# Shaping a nanobody against an archaeal transposase domain

The target is the transposase IS111A/IS1328/IS1533 N-terminal domain-containing protein of a Nitrososphaeria archaeon.

Target sequence: MSGVYYVDTAISVDGKKRGKNKAHTVFDGEKPFKVRKLTELEDASEIYIDSLFLELYDEVLESLRKGVKVYLLKNKRLVKKLREENGLRKSDEVDAKLLSVIPKNHFK

Starting nanobody, numbered sequentially along its chain: QVQLQESGGGLVQPGGSLRLSCAASGTIVSIRILGWYRQAPGKERELVASIFSSGRKMYAESVEGRFTISRDNVKNTLYLQMNSLKPEDTAMYYCRDLISLSWGQGTQVTVSS

This is the structural model for those sequences.
Amino acid sequence: MSGVYYVDTAISVDGKKRGKNKAHTVFDGEKPFKVRKLTELEDASEIYIDSLFLELYDEVLESLRKGVKVYLLKNKRLVKKLREENGLRKSDEVDAKLLSVIPKNHFK
Amino acid sequence: QVQLQESGGGLVQPGGSLRLSCAASGTIVSIRILGWYRQAPGKERELVASIFSSGRKMYAESVEGRFTISRDNVKNTLYLQMNSLKPEDTAMYYCRDLISLSWGQGTQVTVSS
Repeated sequence: MSGVYYVDTAISVDGKKRGKNKAHTVFDGEKPFKVRKLTELEDASEIYIDSLFLELYDEVLESLRKGVKVYLLKNKRLVKKLREENGLRKSDEVDAKLLSVIPKNHFK
Repeated sequence: QVQLQESGGGLVQPGGSLRLSCAASGTIVSIRILGWYRQAPGKERELVASIFSSGRKMYAESVEGRFTISRDNVKNTLYLQMNSLKPEDTAMYYCRDLISLSWGQGTQVTVSS
């Protein structure tokens, strides 16, 4: 799936990075990988994210200015529910992959 | 190693029905998260339906009420029953296993009068 990305977003607390290497986990439909900012996905046409928080706003706005469609999961508990129903351990990679099997109408 | 083989595509008139099959080897369909995707010419591949190991099913809005995802654990096969087909359903259809990330080769569905 070219240009379509599924992202388990990472958060920084108090404007200072926790864990020093905190990065978003991205699934491109083929493999997981890390980016520090959504804008590193330079060929993106659509980005699906599981959550939106204050520290992410600049990255989302910059992506939108470039014409990227950014979709936010309506029910952020859905990924956890699906993970638990299927006996999967908590993992950023699993969570990003699960976004790829959630239909588009569950995003806004 | 998981291998998936789609079949059951074809040419059908609007309002018609088709059942797609996805035969699996190297896995057991009852314990996997599986999906049907489609790609029309010049379009991005899109999720059509998914089935989870729990039995939960999810559908794209464009096909809900017309398509049914299911599995046969004896035959180790995933199905997509497509009813009330429309020209906009014309696409190459693929099945996929989320865990192994395996794709099948695809089967063509063409809805045309």

Every structure and outcome here is a computed prediction, with no affinity measurement behind it.

## 1. Position 101

What does tyrosine in place of Leu101 do in the nanobody's CDR3? The design ranks about the same. Leucine rests against the target's Phe27 and Lys97, while tyrosine leaves Phe27, reaches Glu30, Lys31 and Pro32, and hydrogen-bonds to Lys97. The extra contacts bring no clear benefit, and the starting sequence remains the baseline.

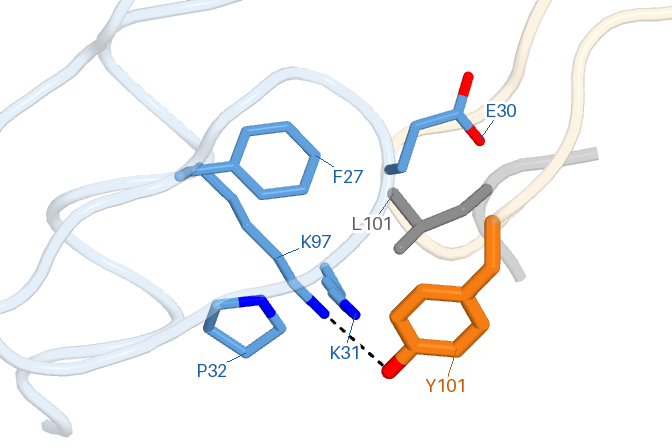
Tyrosine (orange) replaces Leu101 (gray) near the target's Phe27, Glu30, Pro32 and Lys97 (blue). Here and below, any dashes link polar atoms that lie close in one sampled model; the discussion ignores those that don't recur across predictions.

## 2. Position 58

How about threonine in place of Met58, in CDR2? This ranks worse. Methionine lies against the target's Pro103 and His106, and with threonine the nanobody cannot be placed reliably. A short, polar side chain may be unable to cover those rings.

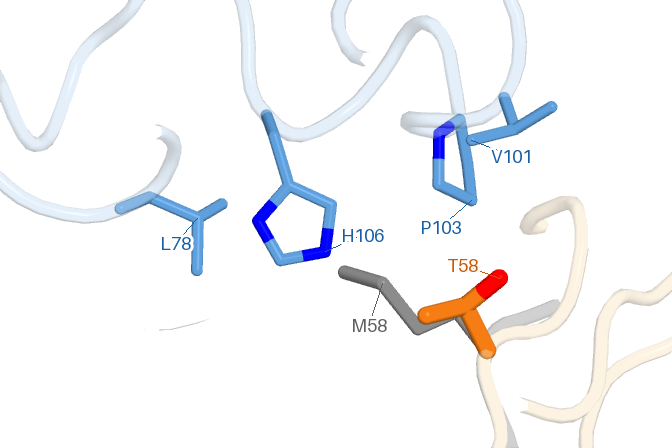
Threonine in place of Met58, near the target's Pro103 and His106.

## 3. Position 96

What follows from serine in place of Arg96, in CDR3? The design ranks better and becomes the baseline. Arginine donates a hydrogen bond to the backbone of the target's Gly29, whereas serine makes no lasting contact. However, framework Glu44 now meets the target's Val4 and hydrogen-bonds to its Ser45. Removing a long, charged side chain perhaps lets the nanobody settle closer.

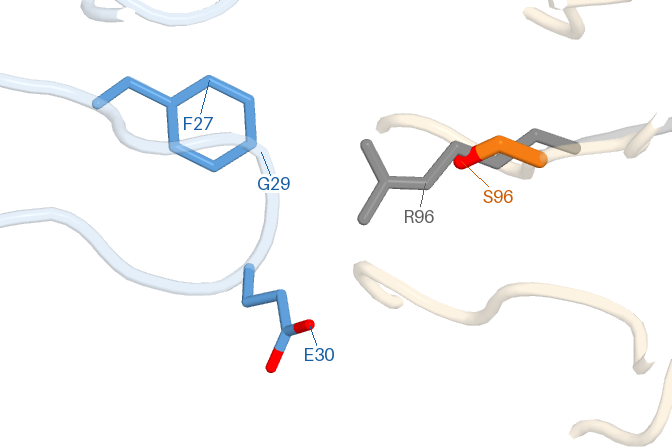
Serine in place of Arg96, with the target's Phe27, Gly29 and Glu30.

## 4. Position 56

Where does leucine in place of Arg56 leave CDR2? It ranks far worse, with no dependable binding arrangement. Arginine touches the target's Leu82 and forms a salt bridge with its Glu85, despite the like charge of nearby Lys81. Leucine offers only hydrocarbon, so the missing charge pair is a likely cause.

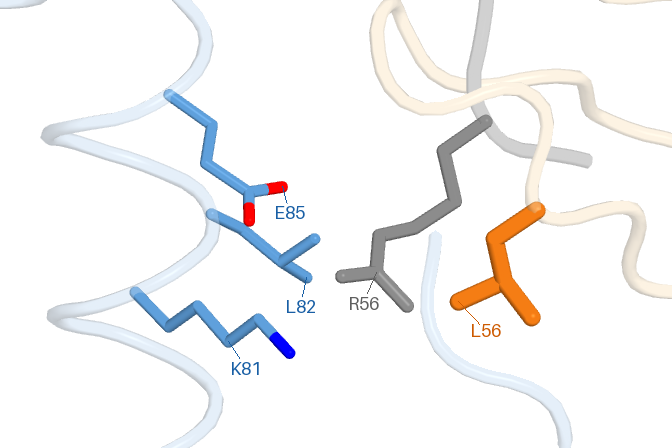
Leucine in place of Arg56, beside the target's Lys81, Leu82 and Glu85.

## 5. Positions 50, 52 and 56

What if CDR2 takes phenylalanine in place of Ser50, leucine in place of Phe52 and lysine in place of Arg56? The ranking is far worse, and the modelled complex is uncertain. In the baseline, Ser50 hydrogen-bonds to the target's Val101 backbone, Phe52 covers its Leu82, Asn86 and Val101, and Arg56 pairs with its Glu85. Crowding, a lost ring or a shorter cation could each contribute.

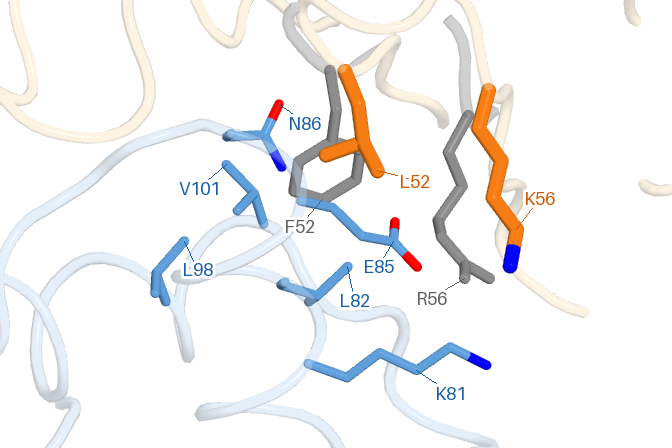
Leucine in place of Phe52 and lysine in place of Arg56, laid onto the earlier pose near the target's Leu82, Glu85, Asn86 and Val101.

## 6. Position 50

And asparagine in place of Ser50, alone? It ranks worse. Like serine, it touches the target's Val101 and hydrogen-bonds to that backbone. But the nanobody's Ile33, Glu44 and Arg56 lose packing against the target's Val101, Ser45 and Leu82, respectively. The larger side chain may prop the surfaces apart.

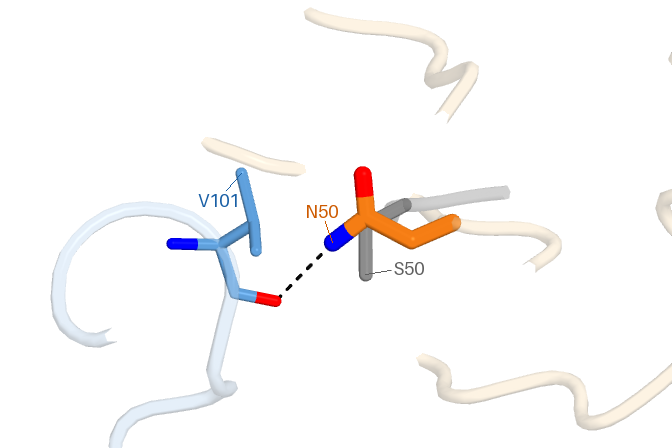
Asparagine in place of Ser50, next to the target's Val101.

## 7. Position 101

How does glycine in place of Leu101 fare? It ranks better, giving a new baseline. Leucine by now contacts the target's Phe27, Glu30 and Lys97, while glycine merely grazes Gly29 and Glu30. Contacts alone do not explain the gain, though glycine's backbone freedom might let CDR3 adopt a more suitable shape.

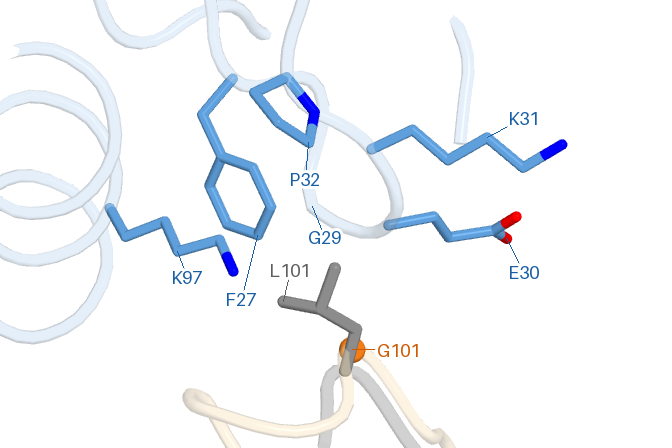
Glycine in place of Leu101, with the target's Phe27, Gly29, Glu30 and Lys97.

## 8. Position 58

What comes of arginine in place of Met58? The design ranks far worse and finds no convincing position on the target. Arginine has length, but it brings a bulky, charged tip to where methionine meets the target's Pro103 and His106. That patch probably prefers a nonpolar partner.

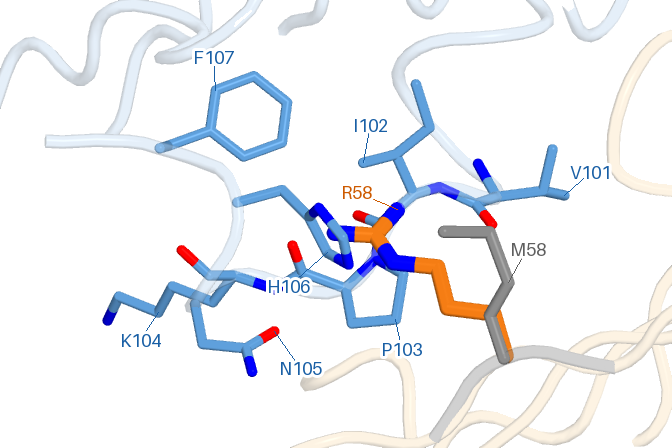
Arginine in place of Met58, laid onto the earlier pose near the target's Pro103 and His106.

## 9. Positions 52, 53 and 98

What happens with glycine in place of Phe52, proline in place of Ser53 and isoleucine in place of Leu98? Together they rank far worse, leaving the docking unresolved. Glycine removes the ring over the target's Leu82, Asn86 and Val101. Proline lacks both the hydroxyl and the backbone NH of serine, which hydrogen-bonds to Asn86. Isoleucine reshapes a CDR3 side chain that touches the target's Phe27, Lys97, Leu98 and Val101. The CDR2 mutations are chemically harsher, but their shares cannot be separated.

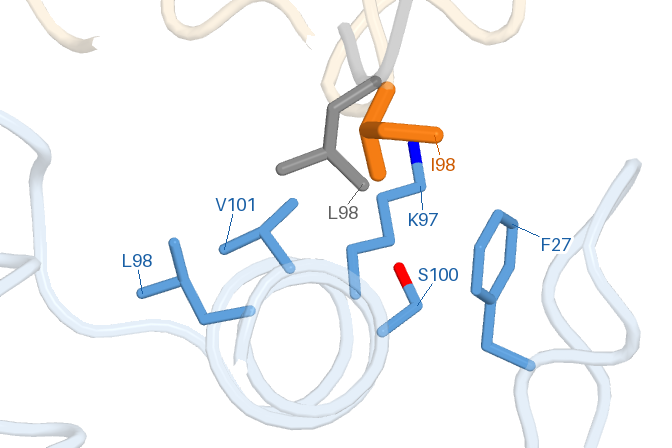
Isoleucine in place of the nanobody's Leu98, near the target's Phe27, Lys97, Leu98 and Val101.

## 10. Position 58

What about isoleucine in place of Met58? Its ranking is far worse, and no trustworthy complex emerges. Being nonpolar is apparently not enough. Methionine's slender, flexible chain may fit against the target's Pro103 and His106 in a way that a branched one cannot.

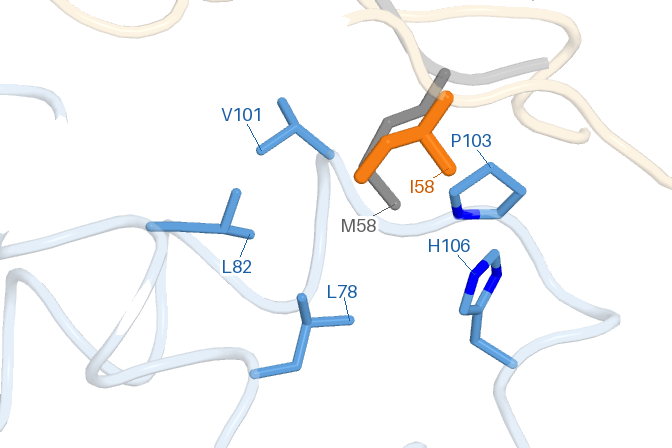
Isoleucine in place of Met58, near the target's Pro103 and His106.

## 11. Position 59

How does serine in place of Tyr59, next door in CDR2, compare? It ranks level with the baseline, which stays as it is. Tyrosine only brushes the target's Pro103 and Asn105, and serine still skims Pro103. Framework Trp103 loses contact with the target's Met1 at no evident cost. Position 59 seems peripheral.

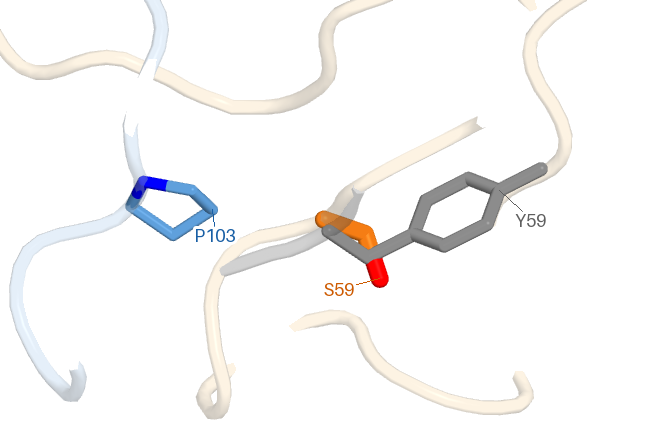
Serine in place of Tyr59, near the target's Pro103.

## 12. Positions 52, 58 and 101

Consider leucine in place of Phe52, glutamine in place of Met58 and asparagine in place of Gly101: where does this design land? It ranks far worse, without a credible binding mode. Leucine offers less surface to the target's Leu82, Asn86 and Val101, glutamine brings polarity to its Pro103 and His106, and asparagine adds bulk near its Gly29 and Glu30. Earlier designs make position 58 a suspect, but nothing is isolated here.

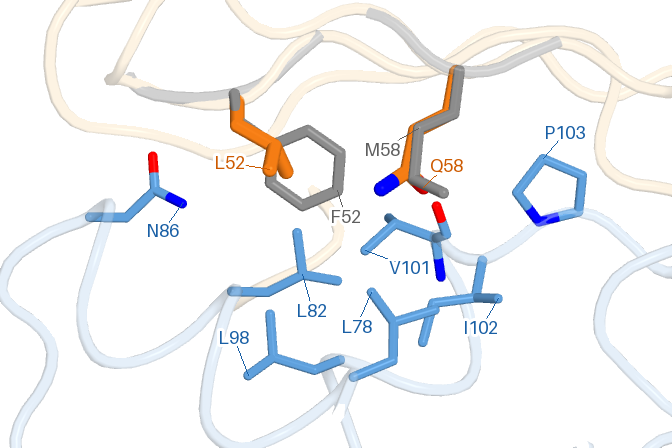
Leucine in place of Phe52 and glutamine in place of Met58, laid onto the earlier pose near the target's Leu82, Asn86, Val101 and Pro103.

## 13. Positions 50, 58 and 98

What results from asparagine in place of Ser50, alanine in place of Met58 and valine in place of Leu98? This combination ranks far worse. On the target, asparagine keeps the bond to Val101 but not the packing, alanine reaches Pro103 but not His106, and valine retains only Phe27. Framework Tyr37 and CDR2 Ser54 also lose hydrogen bonds to the target's Ser100 and Asn86. The nanobody's Ile99 gains contacts with the target's Leu88 and Lys97, apparently too little to offset a thinner interface.

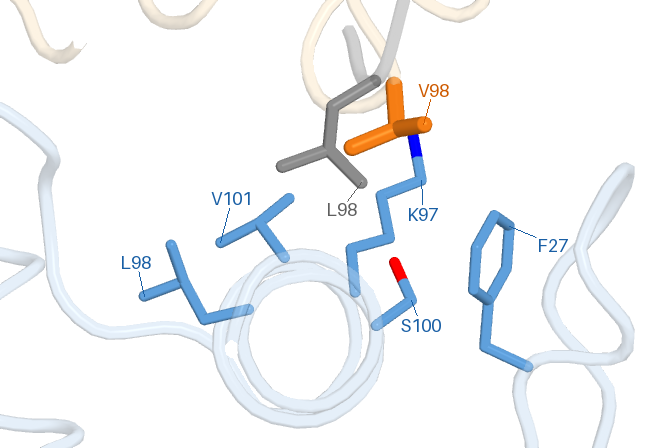
Valine in place of the nanobody's Leu98, near the target's Phe27, Lys97, Leu98 and Val101.

## 14. Position 50

What does valine in place of Ser50 bring? The design ranks far worse. Valine still touches the target's Val101 but cannot hydrogen-bond to its backbone. The nanobody's Ile33, Tyr37 and Glu44 lose contacts too, although its Met58 reaches the target's Leu78 and its Ile99 bonds to the target's Lys97. Taken with asparagine, this suggests that the site needs both small size and a hydrogen-bonding group.

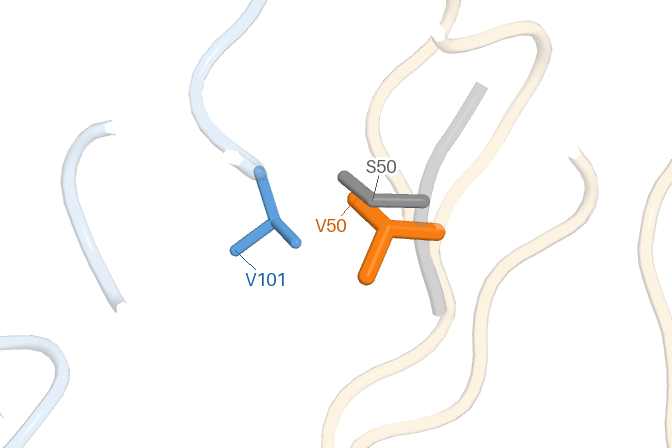
Valine in place of Ser50, next to the target's Val101.

## 15. Position 33

How does CDR1 respond to tryptophan in place of Ile33? The result ranks far worse. Isoleucine sits against the target's Val101, while tryptophan instead contacts its Leu88, Val94, Lys97 and Leu98. Meanwhile the nanobody's own Leu98 loses the target's Lys97 and Leu98 and picks up Ser100. The large ring seems to displace a neighbor that already serves this surface.

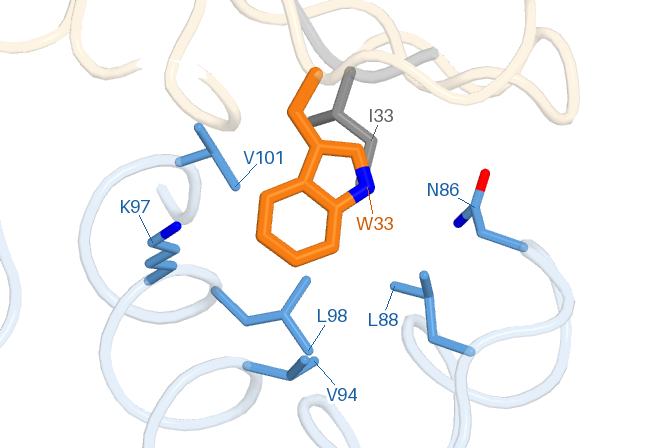
Tryptophan in place of Ile33, with the target's Leu88, Val94, Lys97, Leu98 and Val101.

## 16. Positions 53, 98 and 99

What of arginine in place of Ser53, isoleucine in place of Leu98 and glutamine in place of Ile99? The design ranks better, and all three are carried forward. Arginine keeps serine's backbone bond to the target's Asn86, while also lying against that residue and bonding to its backbone. Isoleucine holds the target's Lys97 and Val101 but releases its Phe27 and Leu98. Where Ile99 had only faint contact with the target's Leu88 and Lys97, glutamine's backbone hydrogen-bonds to Lys97.

The richer Asn86 contact may help, but no mutation can be credited alone. A backbone bond from position 99 also appears in designs 13 and 14, so it is no guarantee of a gain.

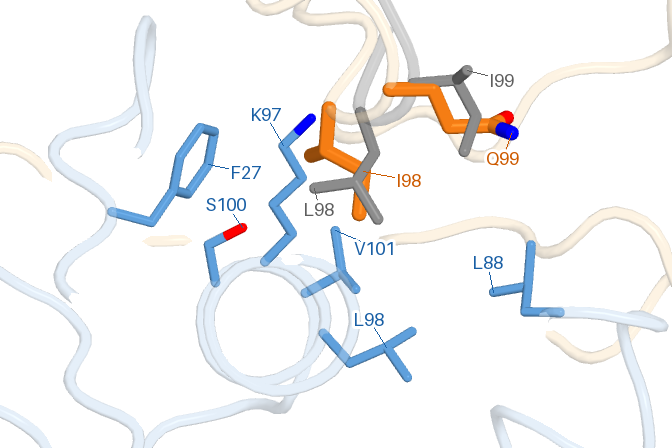
Isoleucine in place of Leu98 and glutamine in place of Ile99, near the target's Lys97, Leu98 and Val101.

## 17. Position 101

In this setting, what does leucine in place of Gly101 do? It ranks worse, so glycine stays. Leucine trades glycine's light touch on the target's Gly29 and Glu30 for packing against Phe27 and Lys97, but the nanobody's Gln99 loses its backbone bond to Lys97. As in design 7, glycine may leave CDR3 freer to fit.

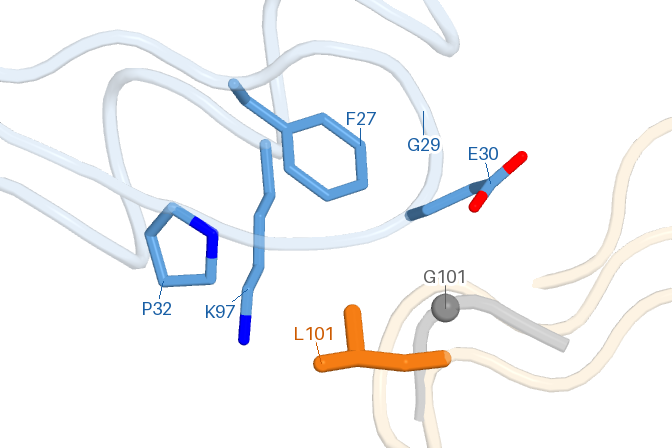
Leucine in place of Gly101, near the target's Phe27, Gly29, Glu30 and Lys97.

## What this target asks of a binder

Design 16 is the best overall, ranking far better than the start with a confidently predicted interface. It carries Arg53, Ser96, Ile98, Gln99 and Gly101.

Final sequence: QVQLQESGGGLVQPGGSLRLSCAASGTIVSIRILGWYRQAPGKERELVASIFRSGRKMYAESVEGRFTISRDNVKNTLYLQMNSLKPEDTAMYYCSDIQSGSWGQGTQVTVSS

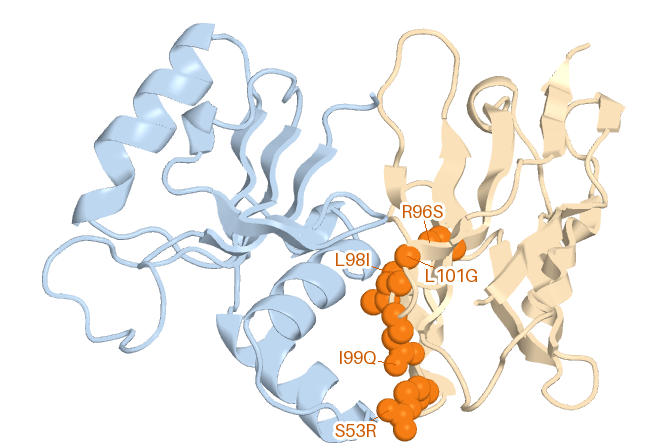
The final complex, with the target pale blue, the nanobody pale orange and side chains that differ from the start as orange spheres.

The predictions favor a snug, mostly nonpolar cluster around the target's Val101, built from the nanobody's Ile33, Leu47, Phe52 and Ile98, with a small serine at 50 bonding to the target backbone. They favor flexible methionine at 58 against the target's Pro103 and His106, arginine at 56 opposite its Glu85, and hydrogen bonds from positions 53 and 54 to its Asn86. Phe52 looks important, though it is only ever mutated alongside other residues. Framework Tyr37, Glu44, Glu61 and Trp103 extend the modelled interface.

In CDR3, the predictions prefer serine at 96 and glycine at 101, even at the price of direct contacts. They disfavor tryptophan at 33, anything larger than serine among the residues tried at 50, leucine at 56, and branched or charged side chains at 58. A new contact is best judged by what it does to those already in place.